Researcher: The target is a DUF1572 domain-containing protein from Bacteroidota, with this sequence: MRNSYLESVIKQITYYKSLGDKTFCQLTKEQLFFQQNNESNSIAIIVKHIAGNMLSRWTNIFTEDGEKSWRNRDDEFVNTFTSKEAMIAYWEKGWSTFSNTLNSLNEKDLERIIYIRNQGHTVTEAINRQICHYPYHIGQIVFLGKMLQNENWESLSIPKNSSKQYNQEKFNIEKSRKHFTDDL

The starting minibinder is: MARAESAFDRFLMLYVQGVKDYRNTPEFLDFVAELAEYLGMPSAEELEKADLDEVVRLYREAKAQ

Predicted starting complex, target first:
């Protein structure tokens, strides 16, 4: 990794993907497919949206528009999954595409122009656009998972009542250069 | 640096679009035939009839090897 921006983006998206992974592994497929009503999204619908978006945005970024002709965004919000394993496979495919594209970039690529619905973005701008978009939806996934599991929910980060201890441990070590996700 | 899509990838993209009778598509049949061969099964017949969760789980375990 040659650039702190790209290194940080890759570490952050890896961490946020793991929050989805940890949520899925503690839920049944019935919970993953559950919709509160016809107007709400299941976790599976959110996964369909995220992964479809990643495949569209991050495939062939320098030669194709980020809104691929095969993408049907409205269709992403229809609950069509009947298999937890297929849902997870699609999730993995989206993230793999995004991660592989990020790992192929170098510092000079950050100022190149790519297009999303014919709107020109520097690669930096496109990355920033999407790294705000994906955690938004991962927050929805985690929120729904916690709501569905209730007392059985296994914490994904600092336990609810442990923040003071965590801070004390951190402030007892010398200042150093580290990414906040390195210890999670 | 695009790589050719696997049979599973082609099936998965069809499946997420909500195709009703996916089990009779060339995409699904290609996927289970490849998986059966990898697993050393005498034919894909059992995979064709199996619950999709089980088939995809077997594929993901095989790929993780």
């Amino acid at each position: 990794m040659r650039n702190s921006y790209l290194e940080s983006v890759i570490k952050q998206i890896t961490y946020y993907k793991s929050l989805g992974d940890k949520t899925f592994c503690q839920l049944t497929k019935e919970q993953l497919f559950f919709q509160q009503n016809n107007e709400s999204n299941s976790i599976a619908i959110i996964v369909k949206h995220i992964a479809g978006n990643m495949l569209s945005r991050w495939t062939n970024i320098f030669t194709e528009d980020g809104e691929k002709s095969w993408r049907n965004r409205d269709d992403e919000f229809v609950n069509t999954f009947t298999s937890k394993e297929a849902m997870i496979a699609y999730w993995e495919k989206g993230w793999s595409t995004f991660s592989n594209t990020l790992n192929s970039l170098n510092e000079k690529d950050l100022e190149r122009i790519i297009y999303i619905r014919n709107q020109g973005h520097t690669v930096t701008e496109a990355i920033n656009r999407q790294i705000c978009h994906y955690p938004y939806h991962i927050g929805q996934i985690v929120f729904l998972g916690k709501m569905l599991q209730n007392e059985n929910w296994e914490s994904l980060s600092i336990p609810k009542n442990s923040s003071k201890q965590y801070n004390q441990e951190k402030f007892n070590i010398e200042k150093s250069r580290k990414h906040f996700t390195d210890d999670l | 640096m695009a790589r050719a899509e696997s049979a599973f990838d082609r099936f998965l993209m069809l499946y997420v679009q909500g195709v009703k009778d996916y089990r009779n598509t060339p995409e699904f049949l290609d996927f289970v035939a490849e998986l059966a061969e990898y697993l050393g099964m005498p034919s894909a017949e059992e995979l064709e009839k199996a619950d999709l969760d089980e088939v995809v789980r077997l594929y993901r375990e095989a790929k993780a090897q």

Modeller: Every structure and effect described here rests on a computed prediction of the interface, not on measurement.

Researcher: What is the expected binding outcome of M13D with R60H in the binder?

Modeller: Probably diminished binding, so the starting design remains the reference. There, M13 rests against the target's L55 and K93, while R60 forms a salt bridge with target E85 and touches I88. The variant has no reliable placement on the target. Aspartate removes a hydrophobic side chain, and histidine is shorter than arginine and mostly uncharged, so either mutation could be responsible.

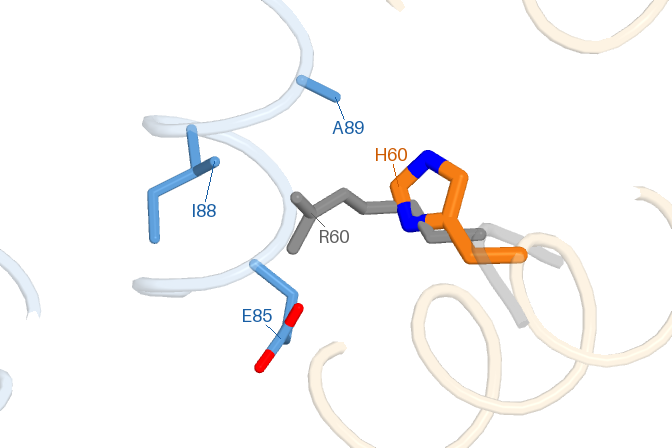
R60H beside target E85, I88 and A89, with the old side chain gray, the new one orange and target residues blue. Here and below, any dashes link polar atoms that lie close in one sampled model; the text follows the consensus of the predictions, so the two can differ.

Researcher: Suppose R23Y is introduced into the binder. What happens to its binding?

Modeller: It probably weakens greatly. R23 lies in a loop and makes no consistent contact with the target, yet the variant's binding position becomes uncertain. The contacts don't explain this loss.

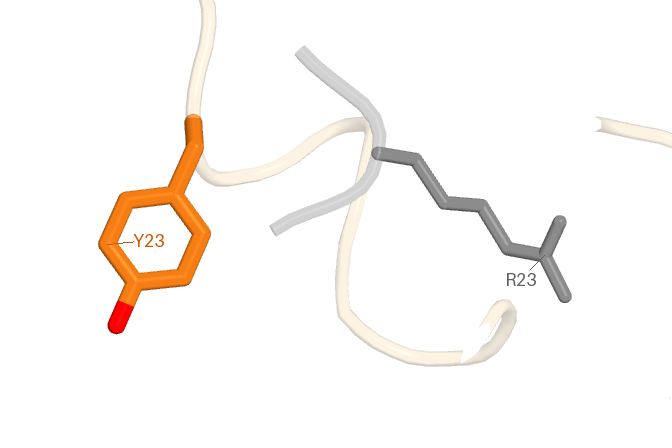
R23Y, overlaid on the earlier design's pose, with no target residue close enough to draw.

Researcher: Do Y15L, V56R and R57H together make this a better binder?

Modeller: No, a far worse one is predicted, with no dependable docking arrangement. Y15, in helix 1, sits against target F81 and A86 and hydrogen bonds to T82 and the backbone of T82 and S83. V56 and R57, in helix 4, both touch target E85. Leucine's side chain cannot hydrogen bond, which is a plausible cause, though the three mutations can't be separated.

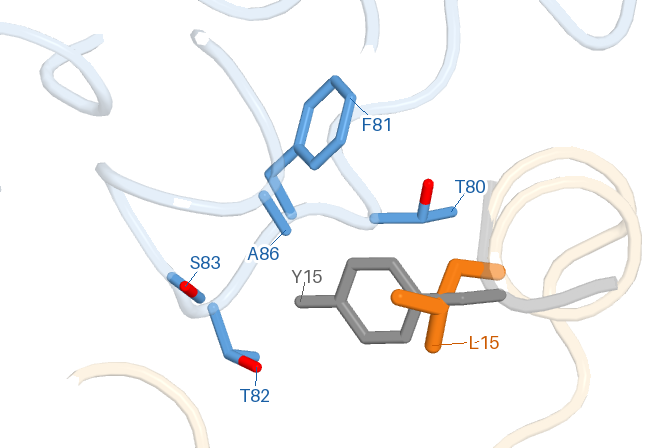
Y15L, overlaid on the earlier pose, with target T80, F81, T82, S83 and A86.

Researcher: What outcome is expected from D9P with L52I?

Modeller: Probably much diminished binding. In the reference, D9 forms a salt bridge with target K93, and L52 leans on target S83. The variant's contacts are uncertain. Proline removes the charge and may distort helix 1, while isoleucine's branching may alter the fit of helix 4.

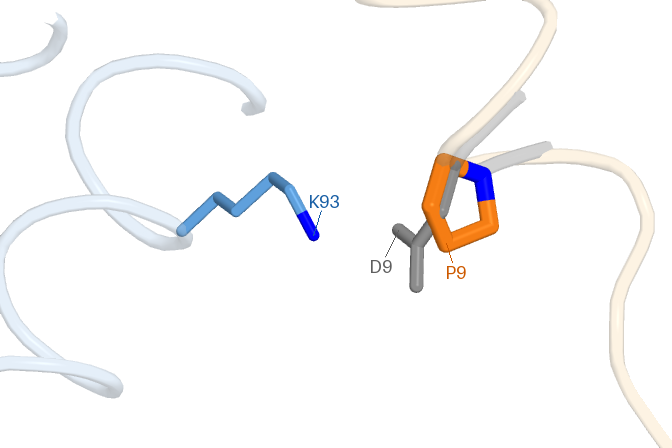
D9P, overlaid on the earlier pose, with target K93.

Researcher: Suppose the binder carries A2S. What happens?

Modeller: Binding likely improves, and this variant becomes the reference. Neither alanine nor serine holds a contact with the target from this spot at the start of helix 1, so the interface offers no explanation.

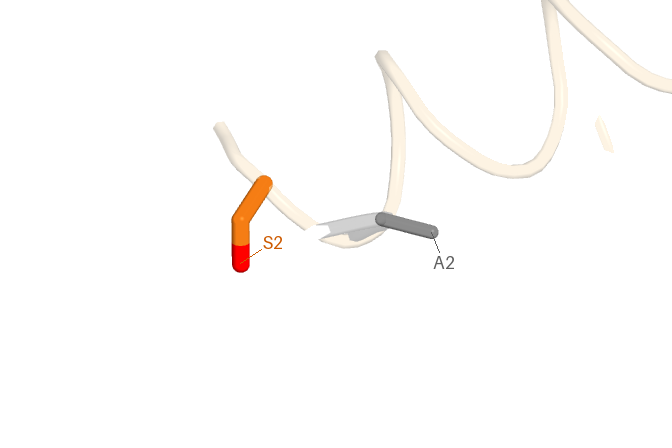
A2S, with the old binder overlaid on the new pose and no target residue close enough to draw.

Researcher: Do F8A, Q17N and V56F make it a better binder?

Modeller: Yes, by prediction, and all three join the reference. V56 touches only target E85, whereas F56 lies across E85, A86 and A89. Alanine at binder position 8 gives up the old ring's contact with A89, and N17 grazes target T80, where Q17 has no regular partner. Binder M13 also shifts from target L55 to W70, and V16 loses its packing against target K48.

The small side chains of A86 and A89 plausibly leave room for a ring to lie against the target helix, and helix 4 may supply that ring better than helix 1. No variant isolates these mutations, however.

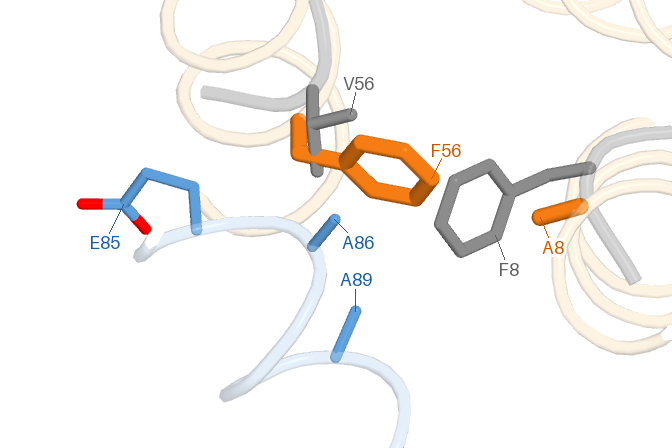
V56F and F8A with target E85, A86 and A89.

Researcher: What is the expected outcome of M41L?

Modeller: Probably unchanged binding, so it isn't kept. This swaps one hydrophobic residue for another in a binder loop, and neither engages the target consistently.

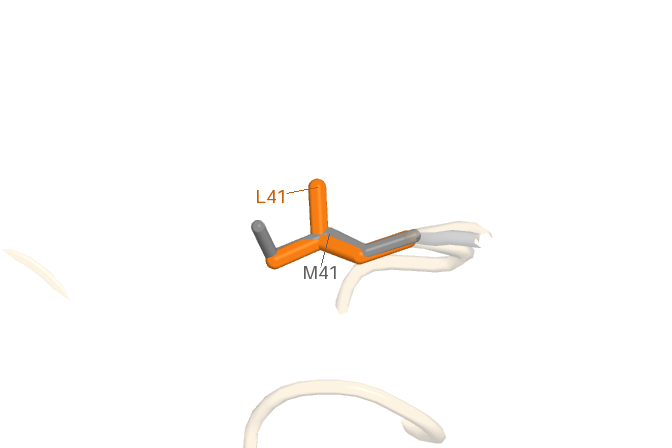
M41L, with no target residue close enough to draw.

Researcher: Suppose A4L accompanies M41L. What happens then?

Modeller: Probably little change in binding, and the reference stands. Neither position has a lasting target contact before or after. Elsewhere, binder V16 regains its packing against target K48 while binder R60 loses its contact with I88, changes that may be minor or may offset each other.

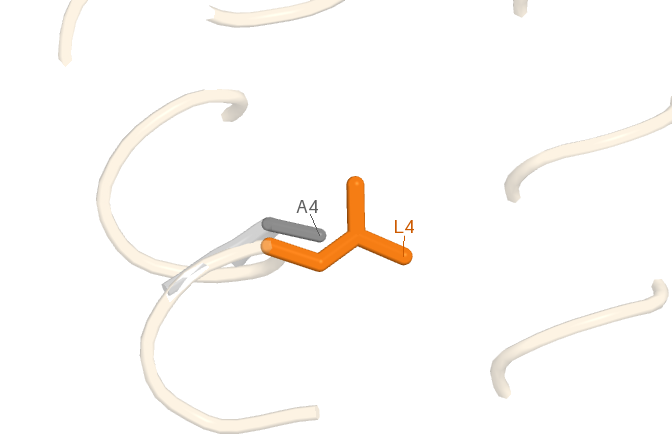
A4L, with no target residue within drawing range.

Researcher: Do D53E, F56Y and R57Q make this a better binder?

Modeller: No, the prediction is a far worse one, without a trustworthy bound position. Binder D53 forms a salt bridge with target K29, hydrogen bonds to S83 and the backbone of K84 and E85, and nestles against S83 and E85. Glutamate keeps the charge, but its extra length may misalign that network. Tyrosine also adds a hydroxyl to the ring covering target E85, A86 and A89, and glutamine removes a positive charge beside E85. Any of these could contribute.

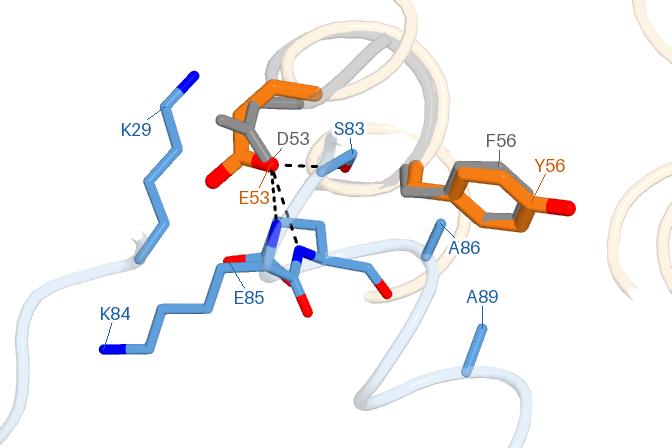
D53E and F56Y with target K29, S83, K84, E85, A86 and A89.

Researcher: What binding outcome is expected from S6K with L29K?

Modeller: Probably improved binding, and both are carried into the reference. Binder positions 6, in helix 1, and 29, in helix 2, have no persistent target contact with either the old residues or the lysines. An effect on the binder's own fold or charge is conceivable, but the contacts don't account for the gain.

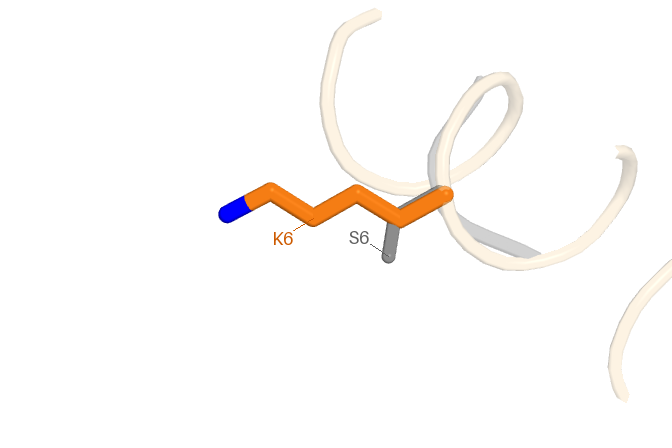
S6K, with no target residue near enough to show.

Researcher: Suppose L12F and Y15D are introduced. What happens to binding?

Modeller: It probably weakens sharply, and the variant cannot be placed with confidence. Binder L12 fits against target A89 and Y90, where phenylalanine may be too bulky. Aspartate at 15 lacks the ring that meets target F81 and A86, and may be too short for tyrosine's hydrogen bonds. The blame can't be divided between them.

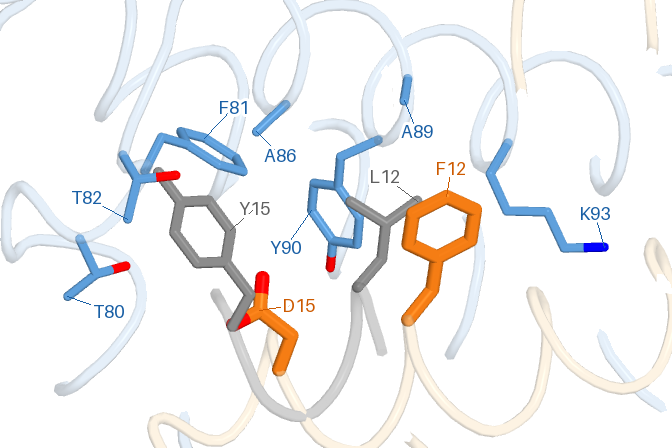
Y15D and L12F with target residues including F81, T82, A86, A89 and Y90.

Researcher: Does V16K make this a better binder?

Modeller: No, it is predicted to be far worse, with no clear bound arrangement. V16 tucks its side chain against target F81 and Y90 while its backbone hydrogen bonds to K48 and T80. A long, positive lysine presumably suits neither that aromatic patch nor the neighboring charge of K48.

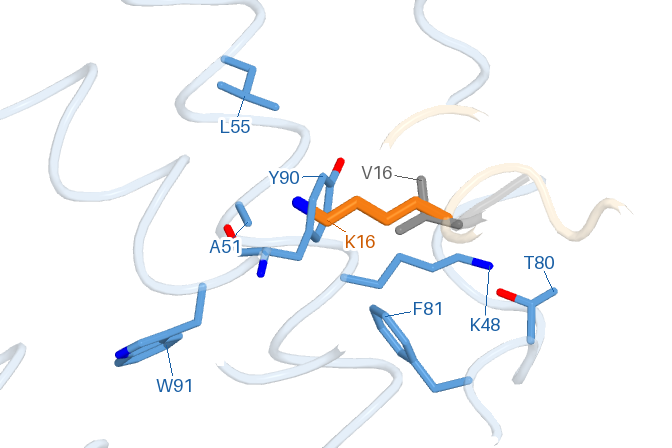
V16K, overlaid on the earlier pose, with target residues including K48, T80, F81 and Y90.

Researcher: What is the expected outcome of D9Q?

Modeller: Probably greatly diminished binding. Glutamine still lies against target K93, but a hydrogen bond replaces aspartate's salt bridge. Since this mutation comes alone, it suggests that the negative charge itself matters, which also fits the earlier loss with the variant containing D9P.

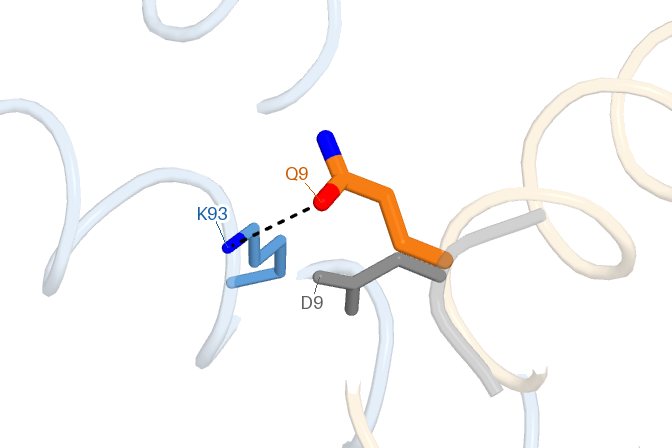
D9Q with target K93.

Researcher: Suppose V16T and D53E go in together. What happens?

Modeller: Binding likely becomes much weaker, and the new contacts can't be read reliably. Threonine is shaped like valine but would bring a hydroxyl to target F81 and Y90. Glutamate again lengthens the side chain that links target K29, S83 and the nearby backbone. Both changes look conservative, yet the pair is poorly tolerated, and either could be the cause.

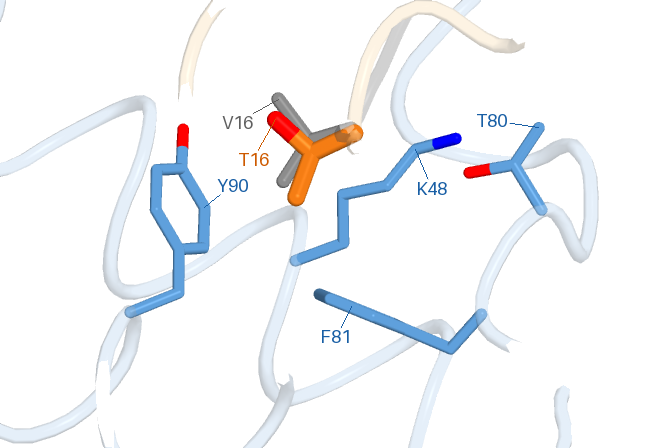
V16T, overlaid on the earlier pose, with target K48, T80, F81 and Y90.

Researcher: Do M13I, V16Q and D53S make it a better binder?

Modeller: No, a far worse one is expected, with no settled position on the target. M13 touches target W70 in the reference, and isoleucine has less reach. Glutamine would bring a polar amide to target F81 and Y90, and serine cannot form the salt bridge with target K29. This fits the other losses involving binder positions 16 and 53 without isolating either.

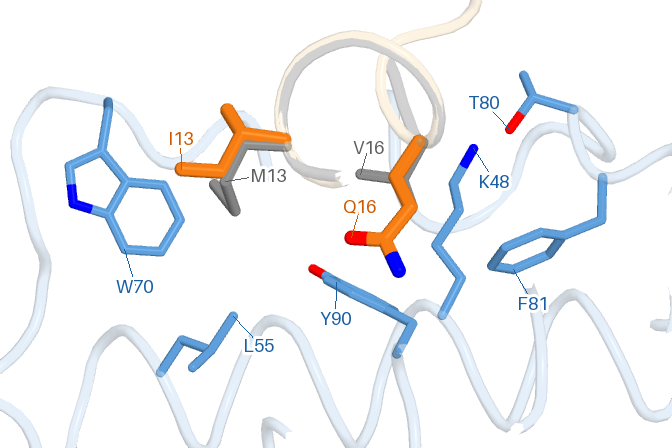
V16Q and M13I, overlaid on the earlier pose, with target K48, L55, W70, T80, F81 and Y90.

Researcher: What outcome is expected from Y15H, G18D and R57K?

Modeller: Probably much diminished binding. H15 only brushes target T80, losing tyrosine's packing and hydrogen bonds. In the binder's loop, G18 just reaches T80, whereas D18 presses against target D75, V78 and T80, bringing two negative charges together. K57 keeps arginine's contact with target E85. The lost tyrosine contacts and repulsion from D75 therefore seem the likelier causes.

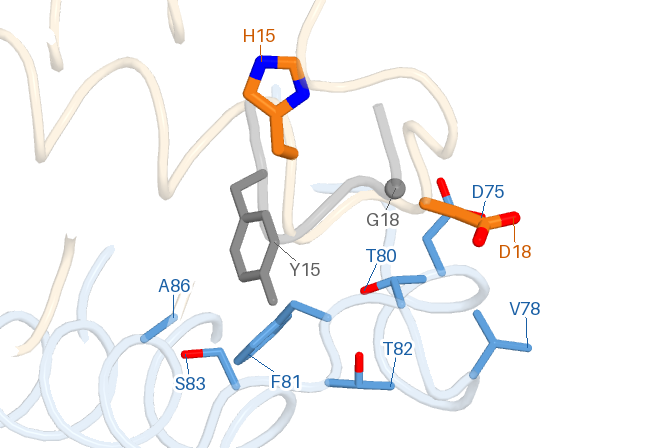
Y15H and G18D with target residues including D75, V78, T80, F81 and T82.

Researcher: Which design is best overall?

Modeller: The one carrying A2S, S6K, F8A, Q17N, L29K and V56F. It is predicted to bind far better than the start, with a confidently modelled interface. Its sequence is: MSRAEKAADRFLMLYVNGVKDYRNTPEFKDFVAELAEYLGMPSAEELEKADLDEVFRLYREAKAQ

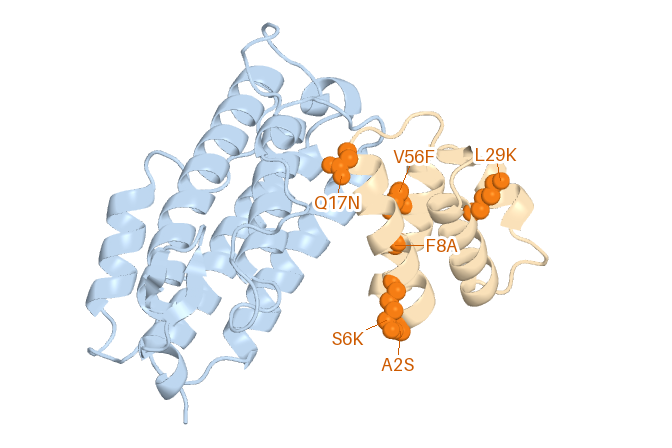
The whole final complex, with the target pale blue, the binder pale orange and side chains that differ from the start as orange spheres.

Researcher: What does this target want from a binder?

Modeller: The predictions favor an interface carried by helices 1 and 4. On helix 1, they favor a negative charge at 9 for target K93, tyrosine at 15 to pack and hydrogen bond around target F81 to A86, and a compact hydrophobic residue at 16 for target F81 and Y90. Binder L12 and M13 add nonpolar contacts with target A89, Y90 and W70.

On helix 4, the favored design has aspartate at 53 for target K29, S83 and the adjoining backbone, phenylalanine at 56 over target E85, A86 and A89, and arginine at 60 paired with E85. Binder L52 and R57 pack alongside. These helix 4 preferences come from combined mutations, so they are individually less certain. Serine at 2 and the lysine pair at 6 and 29 are also favored, for reasons the contacts don't reveal.

The predictions argue against neutralizing binder D9, putting polar or charged residues at 16, and introducing R23Y. On the evidence of combined mutations, they also discourage replacing Y15, changing D53 even to glutamate, and placing an acidic side chain beside target D75.